The target is a BsuBI/PstI restriction endonuclease domain-containing protein from Acetobacter.

Target sequence: MPDAESNAATYLTLDGKVFIAPQFAIAYDKELKNGGSCPDFVALDLPKKEIIIVEVSEASSITSLIKKITERKNRWYIPAIEILQKNKIIDESWHPPRFLGIIREEILVKTRNKFQDDADVAFISVEDTAFPWKYWNQRMEKGIANKENQETIFNQ

Starting antibody Fv, numbered sequentially along each chain: VH: DVQLVESGGGLVQPGGSRKLSCSASGFTFSNSAMHWVRQAPEKGLEWVAYISASGDVKYYADTVKGRFTISRDDPKNTLFLQMTSLRSEDTAMYYCVREKFIRNGFVTFFWGQGTTLTVSS VL: DIVMTQATSSVPVTPGESVSISCRSSKSYYSLAIQLFMYWFLQRPGQSPQLLIYRASNRFSGVPDRFSGSGSGTAFTLTISRLEAEDVGVYYCMQGYKFPLTFGAGTKLELK

This is the structural model for those sequences.
């Protein structure tokens, strides 16, 4: 089975301007009390200077993912900034991280509604990432999906 | 409209206990991390406690550790601060503070109007 | 703990002038993360604090453009150009990066 993470990687890197780190391991830091996580990808959109935490899930239940997303500041955002800054990959010109969930279409609407007030969180269909012709034009024109375009970034 | 309304302050004797409440409306309370911040009379601001959106992660200022407990009741849209072993230096205005993620920023803060706790003999 | 230092406790001001308020953090090797989580609040007399600046330099919604934030590393500045009488009050910097979250001691602007 071509796995969902391979399809997500194709979507993320389609324009040749995004670098991804798959299975981005973040060690737990006892002193800072953060980390201990491994997002499926950290994507760096170089022209836009964006850090995107990406989770890919084929699960039909979103309870565990929702809890992780509500904790995103300490679980993912701060530790990712620290690692990327320590390795001199990012600087002060970069935007705060945002989150992209690549999840099953059947749970897409209810998950988007749960986070409708969270401007940094967006979701797209994992099934749609299997078909590059569905997203090629919009992905090239608009970049990686965000809150404002998450419902329109895939062509029918 | 977003509102945060604190209550439960008042006069308490040293060594006593008190539970502060913060009633939240106008946003999805269960998605927001929350703080308590206090301000002693004619003094600056001091962060007191934090609770994550899930309620699983809590942090406290050293000055209140072991005496104060932050908690939340998401079905009732209410944040709490249970205070015990109160001291005169706990006398302050207590603010309920909401974290909000925004576009073009990471986290912003929305403050309630506060409730005054006075610890005096 | 990250200590936020506002060395000046009070500044007498006159409407129309420009004034700058300084804030310094104690930990320099966290400077990018502190810059991303660096805030300025204004507390007017009798009111709760209100957010002015986030990310060290971004004005919050509804804040007049006479307020500007700048700085990097460990040194941060809030500048008020063409100060108005309503701008009096106490200004606090805060870092929201590491627990415990910490505020500066405050800088009070008072009319001369």
């Amino acid at each position: 089975m071509p796995d969902a993470e391979s399809n997500a990687a194709t979507y993320l890197t389609l324009d040749g301007k995004v670098f991804i780190a798959p299975q981005f391991a973040i060690a737990y830091d006892k002193e800072l009390k953060n980390g201990g996580s491994c997002p499926d990808f950290v994507a760096l959109d170089l022209p836009k200077k964006e850090i995107i935490i990406v989770e890919v899930s084929e699960a039909s239940s979103i309870t565990s993912l929702i809890k992780k997303i509500t904790e995103r500041k300490n679980r993912w955002y701060i530790p990712a900034i620290e690692i990327l800054q320590k390795n001199k990959i990012i600087d002060e010109s970069w935007h705060p991280p945002r989150f992209l969930g690549i999840i099953r279409e059947e749970i897409l609407v209810k998950t988007r509604n749960k986070f409708q007030d969270d401007a940094d969180v967006a979701f797209i269909s994992v099934e749609d990432t299997a078909f590059p012709w569905k997203y090629w034009n919009q992905r090239m024109e608009k970049g990686i999906a965000n809150k404002e375009n998450q419902e329109t970034i895939f062509n029918q | 409209d977003v509102q945060l309304v604190e209550s439960g302050g008042g006069l308490v004797q040293p060594g006593g206990s008190r539970k502060l409440s913060c009633s939240a409306s106008g946003f999805t309370f269960s998605n927001s991390a929350m703080h308590w911040v206090r301000q002693a009379p004619e003094k600056g601001l001091e962060w007191v406690a934090y609770i994550s959106a899930s309620g699983d992660v809590k942090y406290y200022a050293d000055t209140v550790k072991g005496r104060f407990t932050i908690s939340r009741d998401d079905p009732k849209n209410t944040l709490f601060l249970q205070m015990t072993s109160l001291r005169s230096e706990d006398t302050a205005m207590y603010y309920c503070v909401r974290e909000k993620f925004i576009r073009n920023g990471f986290v912003t803060f929305f403050w309630g109007q506060g409730t005054t706790l006075t610890v005096s003999s | 703990d990250i200590v936020m230092t506002q060395a000046t406790s009070s500044v007498p001001v006159t409407p129309g002038e420009s004034v700058s308020i300084s804030c310094r953090s104690s930990k320099s090797y966290y400077s990018l993360a502190i810059q991303l989580f660096m805030y300025w609040f204004l507390q007017r007399p009798g009111q709760s604090p209100q957010l002015l600046i986030y990310r060290a330099s971004n004005r919050f919604s509804g804040v007049p453009d006479r307020f500007s934030g700048s700085g990097s590393g460990t040194a941060f500045t809030l500048t008020i150009s063409r100060l108005e009488a309503e701008d009096v009050g106490v200004y606090y910097c805060m870092q929201g990066y590491k627990f415990p979250l910490t505020f500066g001691a405050g800088t009070k602007l008072e009319l001369k």

All structures and binding effects here are computed predictions, not experimental findings.

## Design 1

How does VH N31S+G105W affect predicted affinity?

It falls sharply. In CDR-H1, Asn31 hydrogen-bonds to target Asp118 and the Lys114 backbone and rests against Phe115, whereas the shorter serine only grazes Lys114. In CDR-H3, Trp105 adds contact with target Pro96 and Asp120, but either fails to compensate or does harm itself.

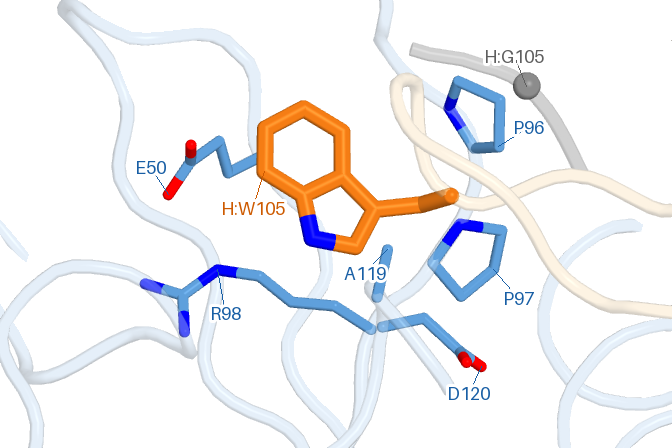
VH G105W near target Pro96 and Asp120, with the old binder laid onto the new pose (old side chain gray, new orange, target blue). Throughout, dashed lines are the polar contacts of just the one model drawn; the description keeps to bonds found in a majority of the models.

## Design 2

Is VH N31D+F106I likely to harm binding?

Yes, the predicted harm is severe, and the complex cannot be modelled reliably. Aspartate lacks Asn31's hydrogen-bond donor and would bring negative charge near target Asp118, a plausible cause. The CDR-H3 mutation also replaces the ring lying against target Pro96.

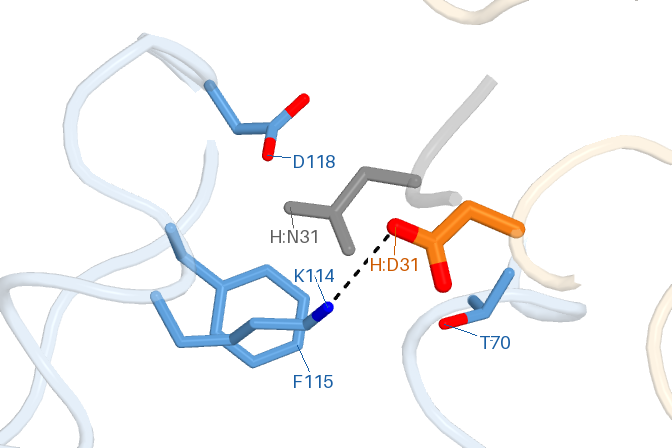
VH N31D with target Lys114, Phe115 and Asp118.

## Design 3

Does VH Y50L+F101N make predicted binding tighter, looser or the same?

Much looser, with no dependable pose. Tyr50 in CDR-H2 only brushes target Asn74, while Phe101 in CDR-H3 nestles among target Arg72, Lys73, Tyr77 and Asp120. Losing that ring to a small polar residue is the likelier problem.

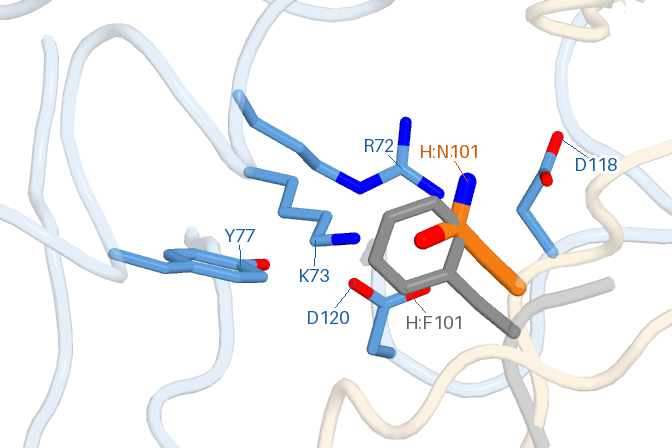
VH F101N with target Arg72, Lys73, Tyr77 and Asp120.

## Design 4

If VH Y50S+Y59V were made, would binding suffer?

No, it is predicted to improve, and this becomes the working design. Neither new CDR-H2 residue keeps a steady target contact, so Tyr59's packing and hydrogen bond with target Lys33 disappear. VL Ser31 gains a hydrogen bond to target Gln85, but the contacts do not clearly explain the improvement.

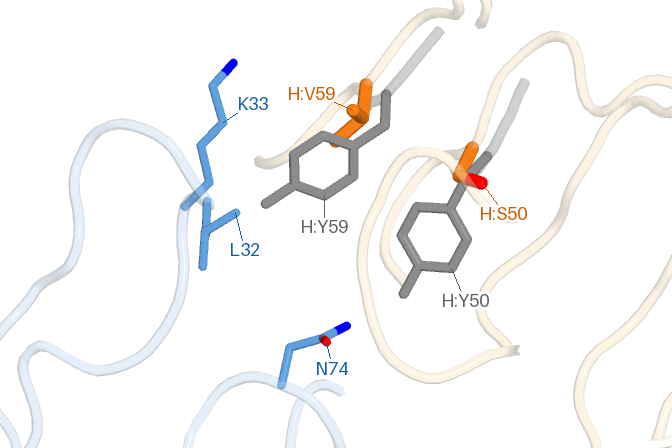
VH Y50S+Y59V with target Leu32, Lys33 and Asn74.

## Design 5

If the binder carried VH F101Y+G105L, would binding strengthen?

No, it is predicted to weaken greatly. Tyr101 keeps phenylalanine's contacts and adds a hydrogen bond to the target Lys73 backbone, while Leu105 presses against target Pro96, Pro97, Arg98 and Asp120. However, VL Arg55 loses its hydrogen bond to the target Trp94 backbone. Bulk at VH 105 may be unwelcome, though neither mutation is isolated.

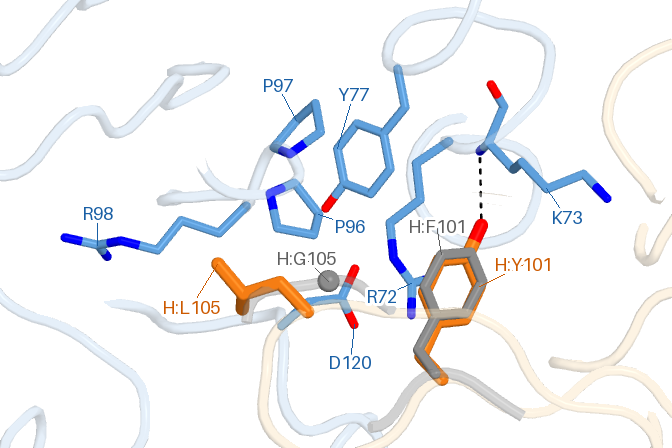
VH F101Y+G105L with target Lys73, Tyr77, Pro96 and Arg98.

## Design 6

Is the VH S54T+D56E variant a stronger or weaker binder than the working design?

Weaker, by prediction. In CDR-H2, Thr54 preserves serine's hydrogen bonding to target Glu71, but Glu56 loses aspartate's salt bridge to target Lys67. VL Ser31 also releases target Gln85. The lost bridge may account for the decline.

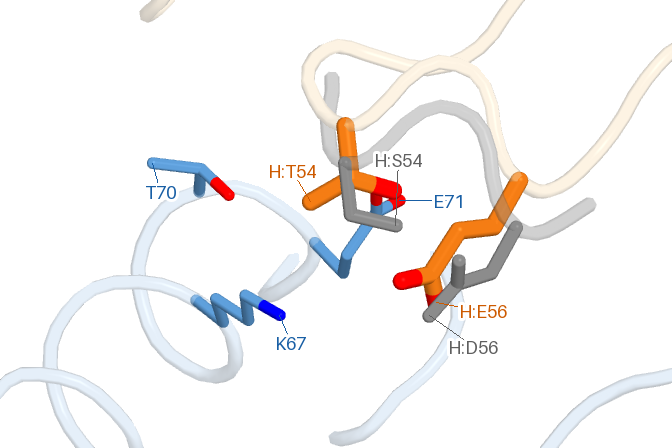
VH S54T+D56E with target Lys67 and Glu71.

## Design 7

What does VL R55K+G96T do to predicted affinity?

It decreases. In CDR-L2, lysine keeps Arg55's charge but not its hydrogen bond to the target Trp94 backbone, perhaps for lack of reach. In CDR-L3, Thr96 retains glycine's backbone hydrogen bond to target Lys73. The VL Ser31 bond to target Gln85 also goes.

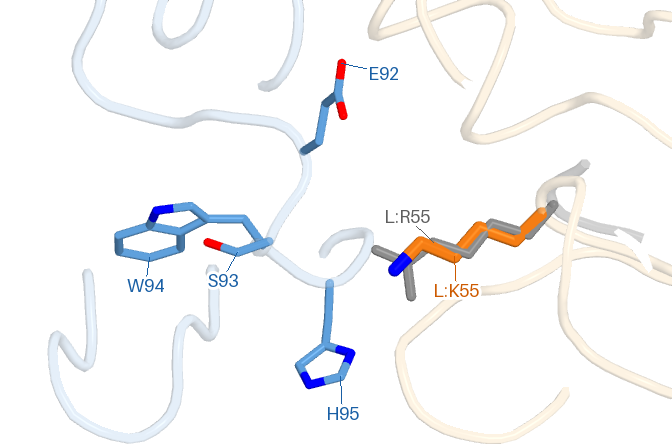
VL R55K with target Glu92 and Trp94.

## Design 8

Is VH R103K+F106I likely to be harmful?

No, it is predicted to be neutral, so the working design stands. Lys103 drops arginine's salt bridge to target Glu148, and VL Ser31 releases target Gln85. Meanwhile Ile106 still meets target Pro96, and VH Val107 gains contact with target Lys73. This tolerance of F106I points to N31D as the trouble in design 2.

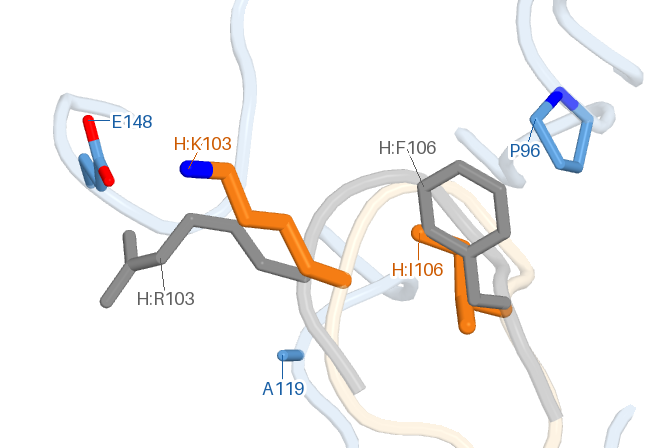
VH R103K+F106I with target Pro96, Ala119 and Glu148.

## Design 9

What is the verdict on VH F27V+S54N: tighter, looser or the same?

Predicted binding is looser. Val27 gives up a faint CDR-H1 contact with target Asp117. Asn54 still hydrogen-bonds to target Glu71 but leaves Lys67, which also loses its salt bridge to VH Asp56. As in design 6, disturbing this lysine may be costly.

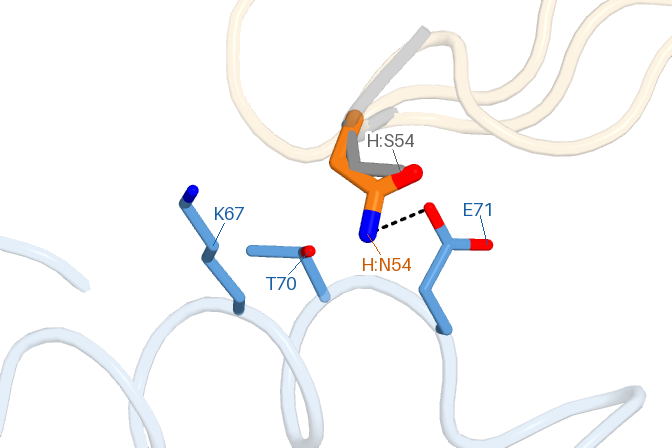
VH S54N with target Lys67, Thr70 and Glu71.

## Design 10

Would binding suffer with VH F101Q plus VL S31H?

Yes, badly, according to the prediction, which yields no trustworthy pose. Glutamine probably cannot replace the flat, nonpolar face that Phe101 offers target Lys73 and Tyr77. Replacing Ser31, the CDR-L1 partner of target Gln85, may contribute too.

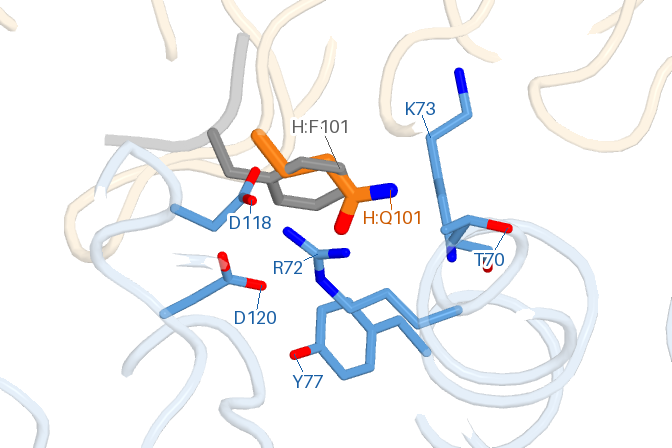
VH F101Q with target Arg72, Lys73, Tyr77 and Asp120.

## Design 11

Would a binder carrying VH D56T+V57F bind more strongly?

No, predicted binding weakens. Phe57 meets target Lys33, as valine does. Neutral Thr56 removes a like-charge approach to target Glu71 but forfeits the Lys67 salt bridge, which seems to matter more.

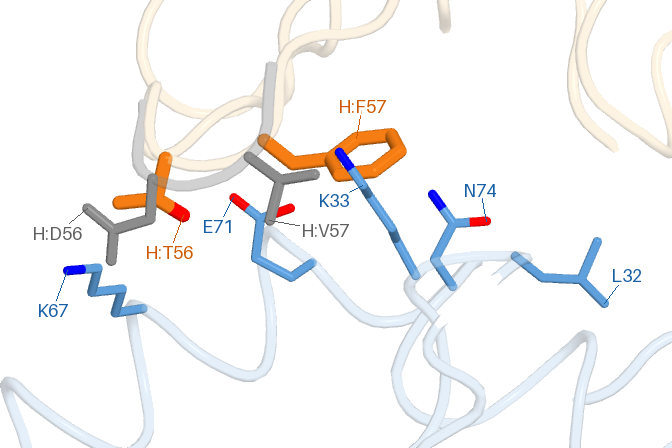
VH D56T+V57F with target Lys33, Lys67 and Glu71.

## Design 12

Is VH N104Y+F106D stronger or weaker than the working design?

It is predicted to be stronger and becomes the working design. Asn104 merely skims target Pro96 and Pro97, whereas Tyr104 settles against target Glu50 and His95. Asp106 keeps the Pro96 contact. The new ring plausibly outweighs the lost VL contacts with target Ile81, Gln85 and Trp94, though its effect is not isolated.

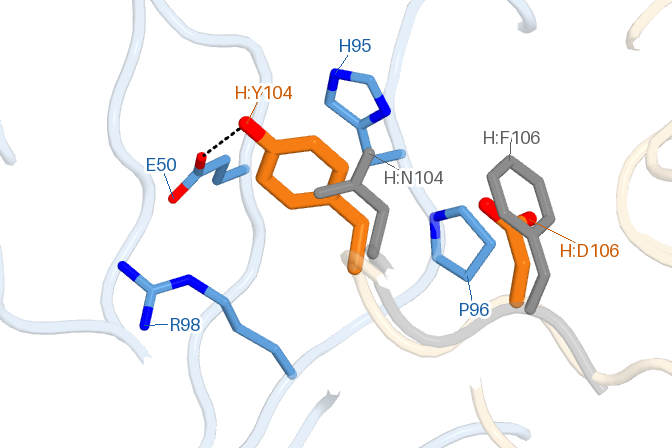
VH N104Y+F106D with target Glu50, His95 and Pro96.

## Design 13

How does predicted affinity respond to VH S54K+F101R?

It drops steeply, and the pose becomes uncertain. Lys54 would place positive charge beside target Lys67, and Arg101 would do so beside target Arg72 and Lys73. Repulsion at either site, or loss of the ring, could be responsible.

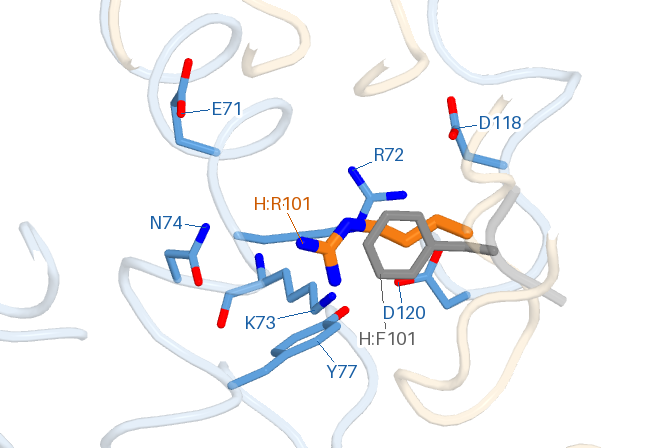
VH F101R, laid onto the earlier design's pose, with target Arg72, Lys73 and Tyr77.

## Design 14

Is VH R103K plus VL Q35S likely to hurt binding?

No, the expected effect is neutral, and neither mutation is kept. This time Lys103 preserves the salt bridge to target Glu148. In CDR-L1, Ser35 only brushes target Glu92, just as glutamine does, so little changes.

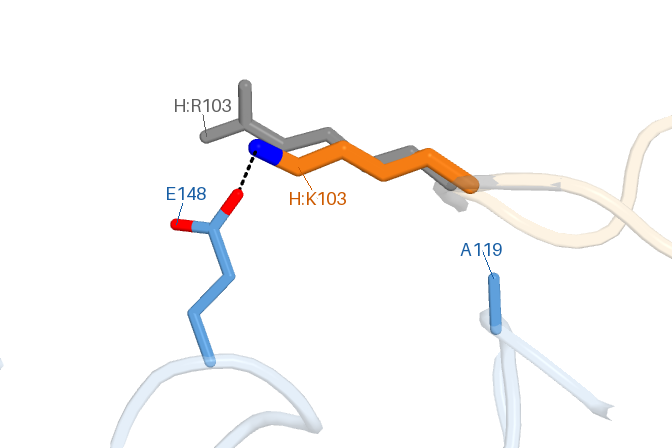
VH R103K with target Ala119 and Glu148.

## Design 15

With VL S31P+L36Y, is predicted binding tighter, looser or the same?

Tighter, making this the working design. In CDR-L1, Tyr36 keeps leucine's contacts with target Ile81 and Pro96, adds His95, and hydrogen-bonds to the Trp94 backbone. Pro31, like serine, hardly meets the target but may steady the loop: VL Tyr30 now contacts target Glu82, and the VL Leu32 backbone hydrogen-bonds to target Gln85. Either mutation could contribute.

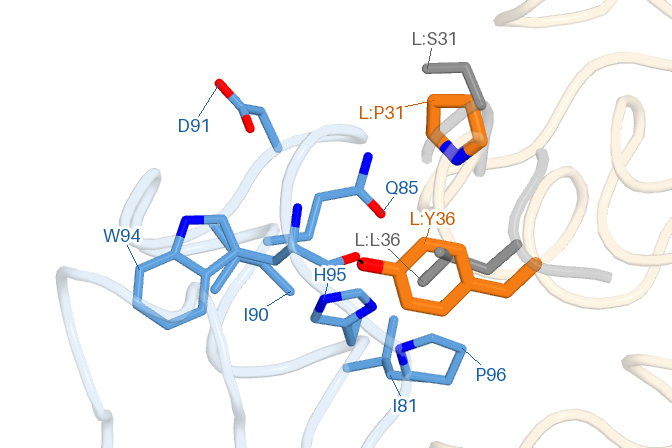
VL S31P+L36Y with target Ile81, Gln85, Trp94 and His95.

## Design 16

If VH S50Y+Y104R were made, would binding suffer?

No, it is predicted to hold steady, and the working design stays. Tyr50 hydrogen-bonds to target Asn74, where serine has no stable contact. Arg104 turns tyrosine's packing into a salt bridge with target Glu50 and a hydrogen bond to His95, and VL Lys98 pairs with target Glu82. The cost of stripping water from these polar groups may offset the new bonds.

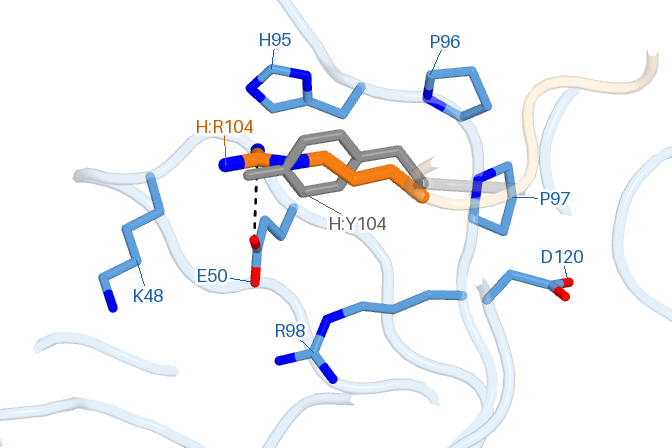
VH Y104R with target Glu50 and His95.

## Design 17

If the binder carried VH D56E+F101D, would binding get stronger?

No, it is predicted to be far weaker. Glu56 keeps the target Lys67 salt bridge here, which shifts suspicion to Asp101. That residue pairs with target Arg72 but abandons Lys73 and Tyr77 and sits near the like charges of Asp118 and Asp120. Contacts with target Ile81, His95 and Phe115 also thin out.

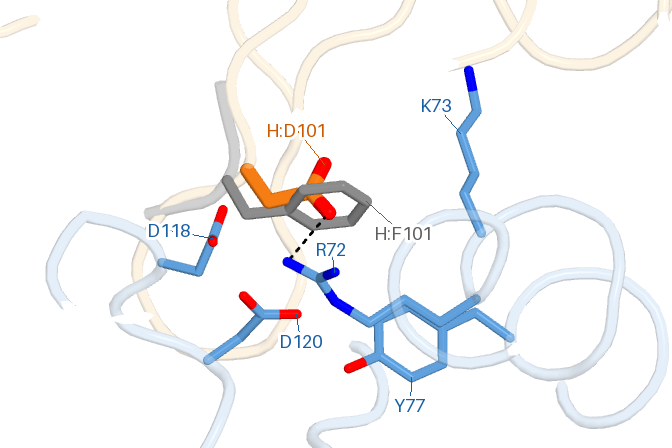
VH D56E+F101D, showing Asp101 with target Arg72, Asp118 and Asp120.

## What the predictions favor

The best is design 15, carrying VH Y50S+Y59V+N104Y+F106D and VL S31P+L36Y. It has a confidently modelled interface and is predicted to bind far better than the start.

Final sequence: VH: DVQLVESGGGLVQPGGSRKLSCSASGFTFSNSAMHWVRQAPEKGLEWVASISASGDVKVYADTVKGRFTISRDDPKNTLFLQMTSLRSEDTAMYYCVREKFIRYGDVTFFWGQGTTLTVSS VL: DIVMTQATSSVPVTPGESVSISCRSSKSYYPLAIQYFMYWFLQRPGQSPQLLIYRASNRFSGVPDRFSGSGSGTAFTLTISRLEAEDVGVYYCMQGYKFPLTFGAGTKLELK

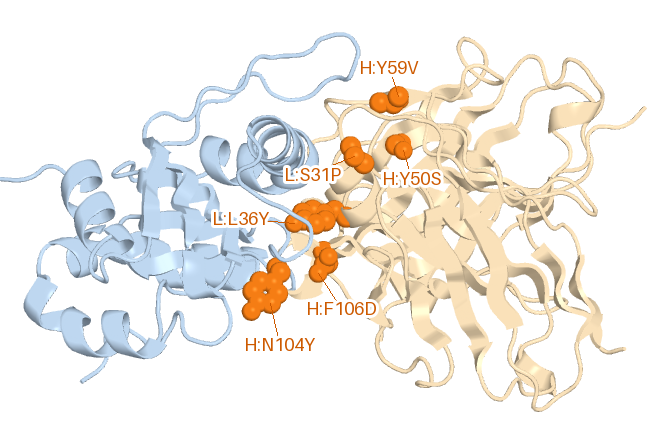
The final complex, with the target pale blue, the binder pale orange and side chains that differ from the start as orange spheres.

The predictions favor phenylalanine at VH 101, against target Arg72, Lys73, Tyr77 and Asp120, and asparagine at VH 31, donating hydrogen bonds to target Lys114 and Asp118. Every design replacing either fares far worse, though always alongside a second mutation. Small, polar VH Ser54 and acidic VH Asp56 suit target Glu71 and Lys67, while VH Glu99 pairs with target Lys73.

Around target Trp94, His95 and Pro96, the models favor long side chains that can pack and hydrogen-bond: tyrosine at VL 36 and tyrosine or perhaps arginine at VH 104. VL Leu32, Phe37 and Tyr97 provide nonpolar cover along the target helix bearing Ile78, Ile81 and Gln85. VH 103 and 106 appear more tolerant.

The predictions argue against polar or charged replacements at VH 101, bulk in place of VH Gly105, and changes that break the target Lys67 salt bridge. Extra contacts alone do not ensure better predicted binding.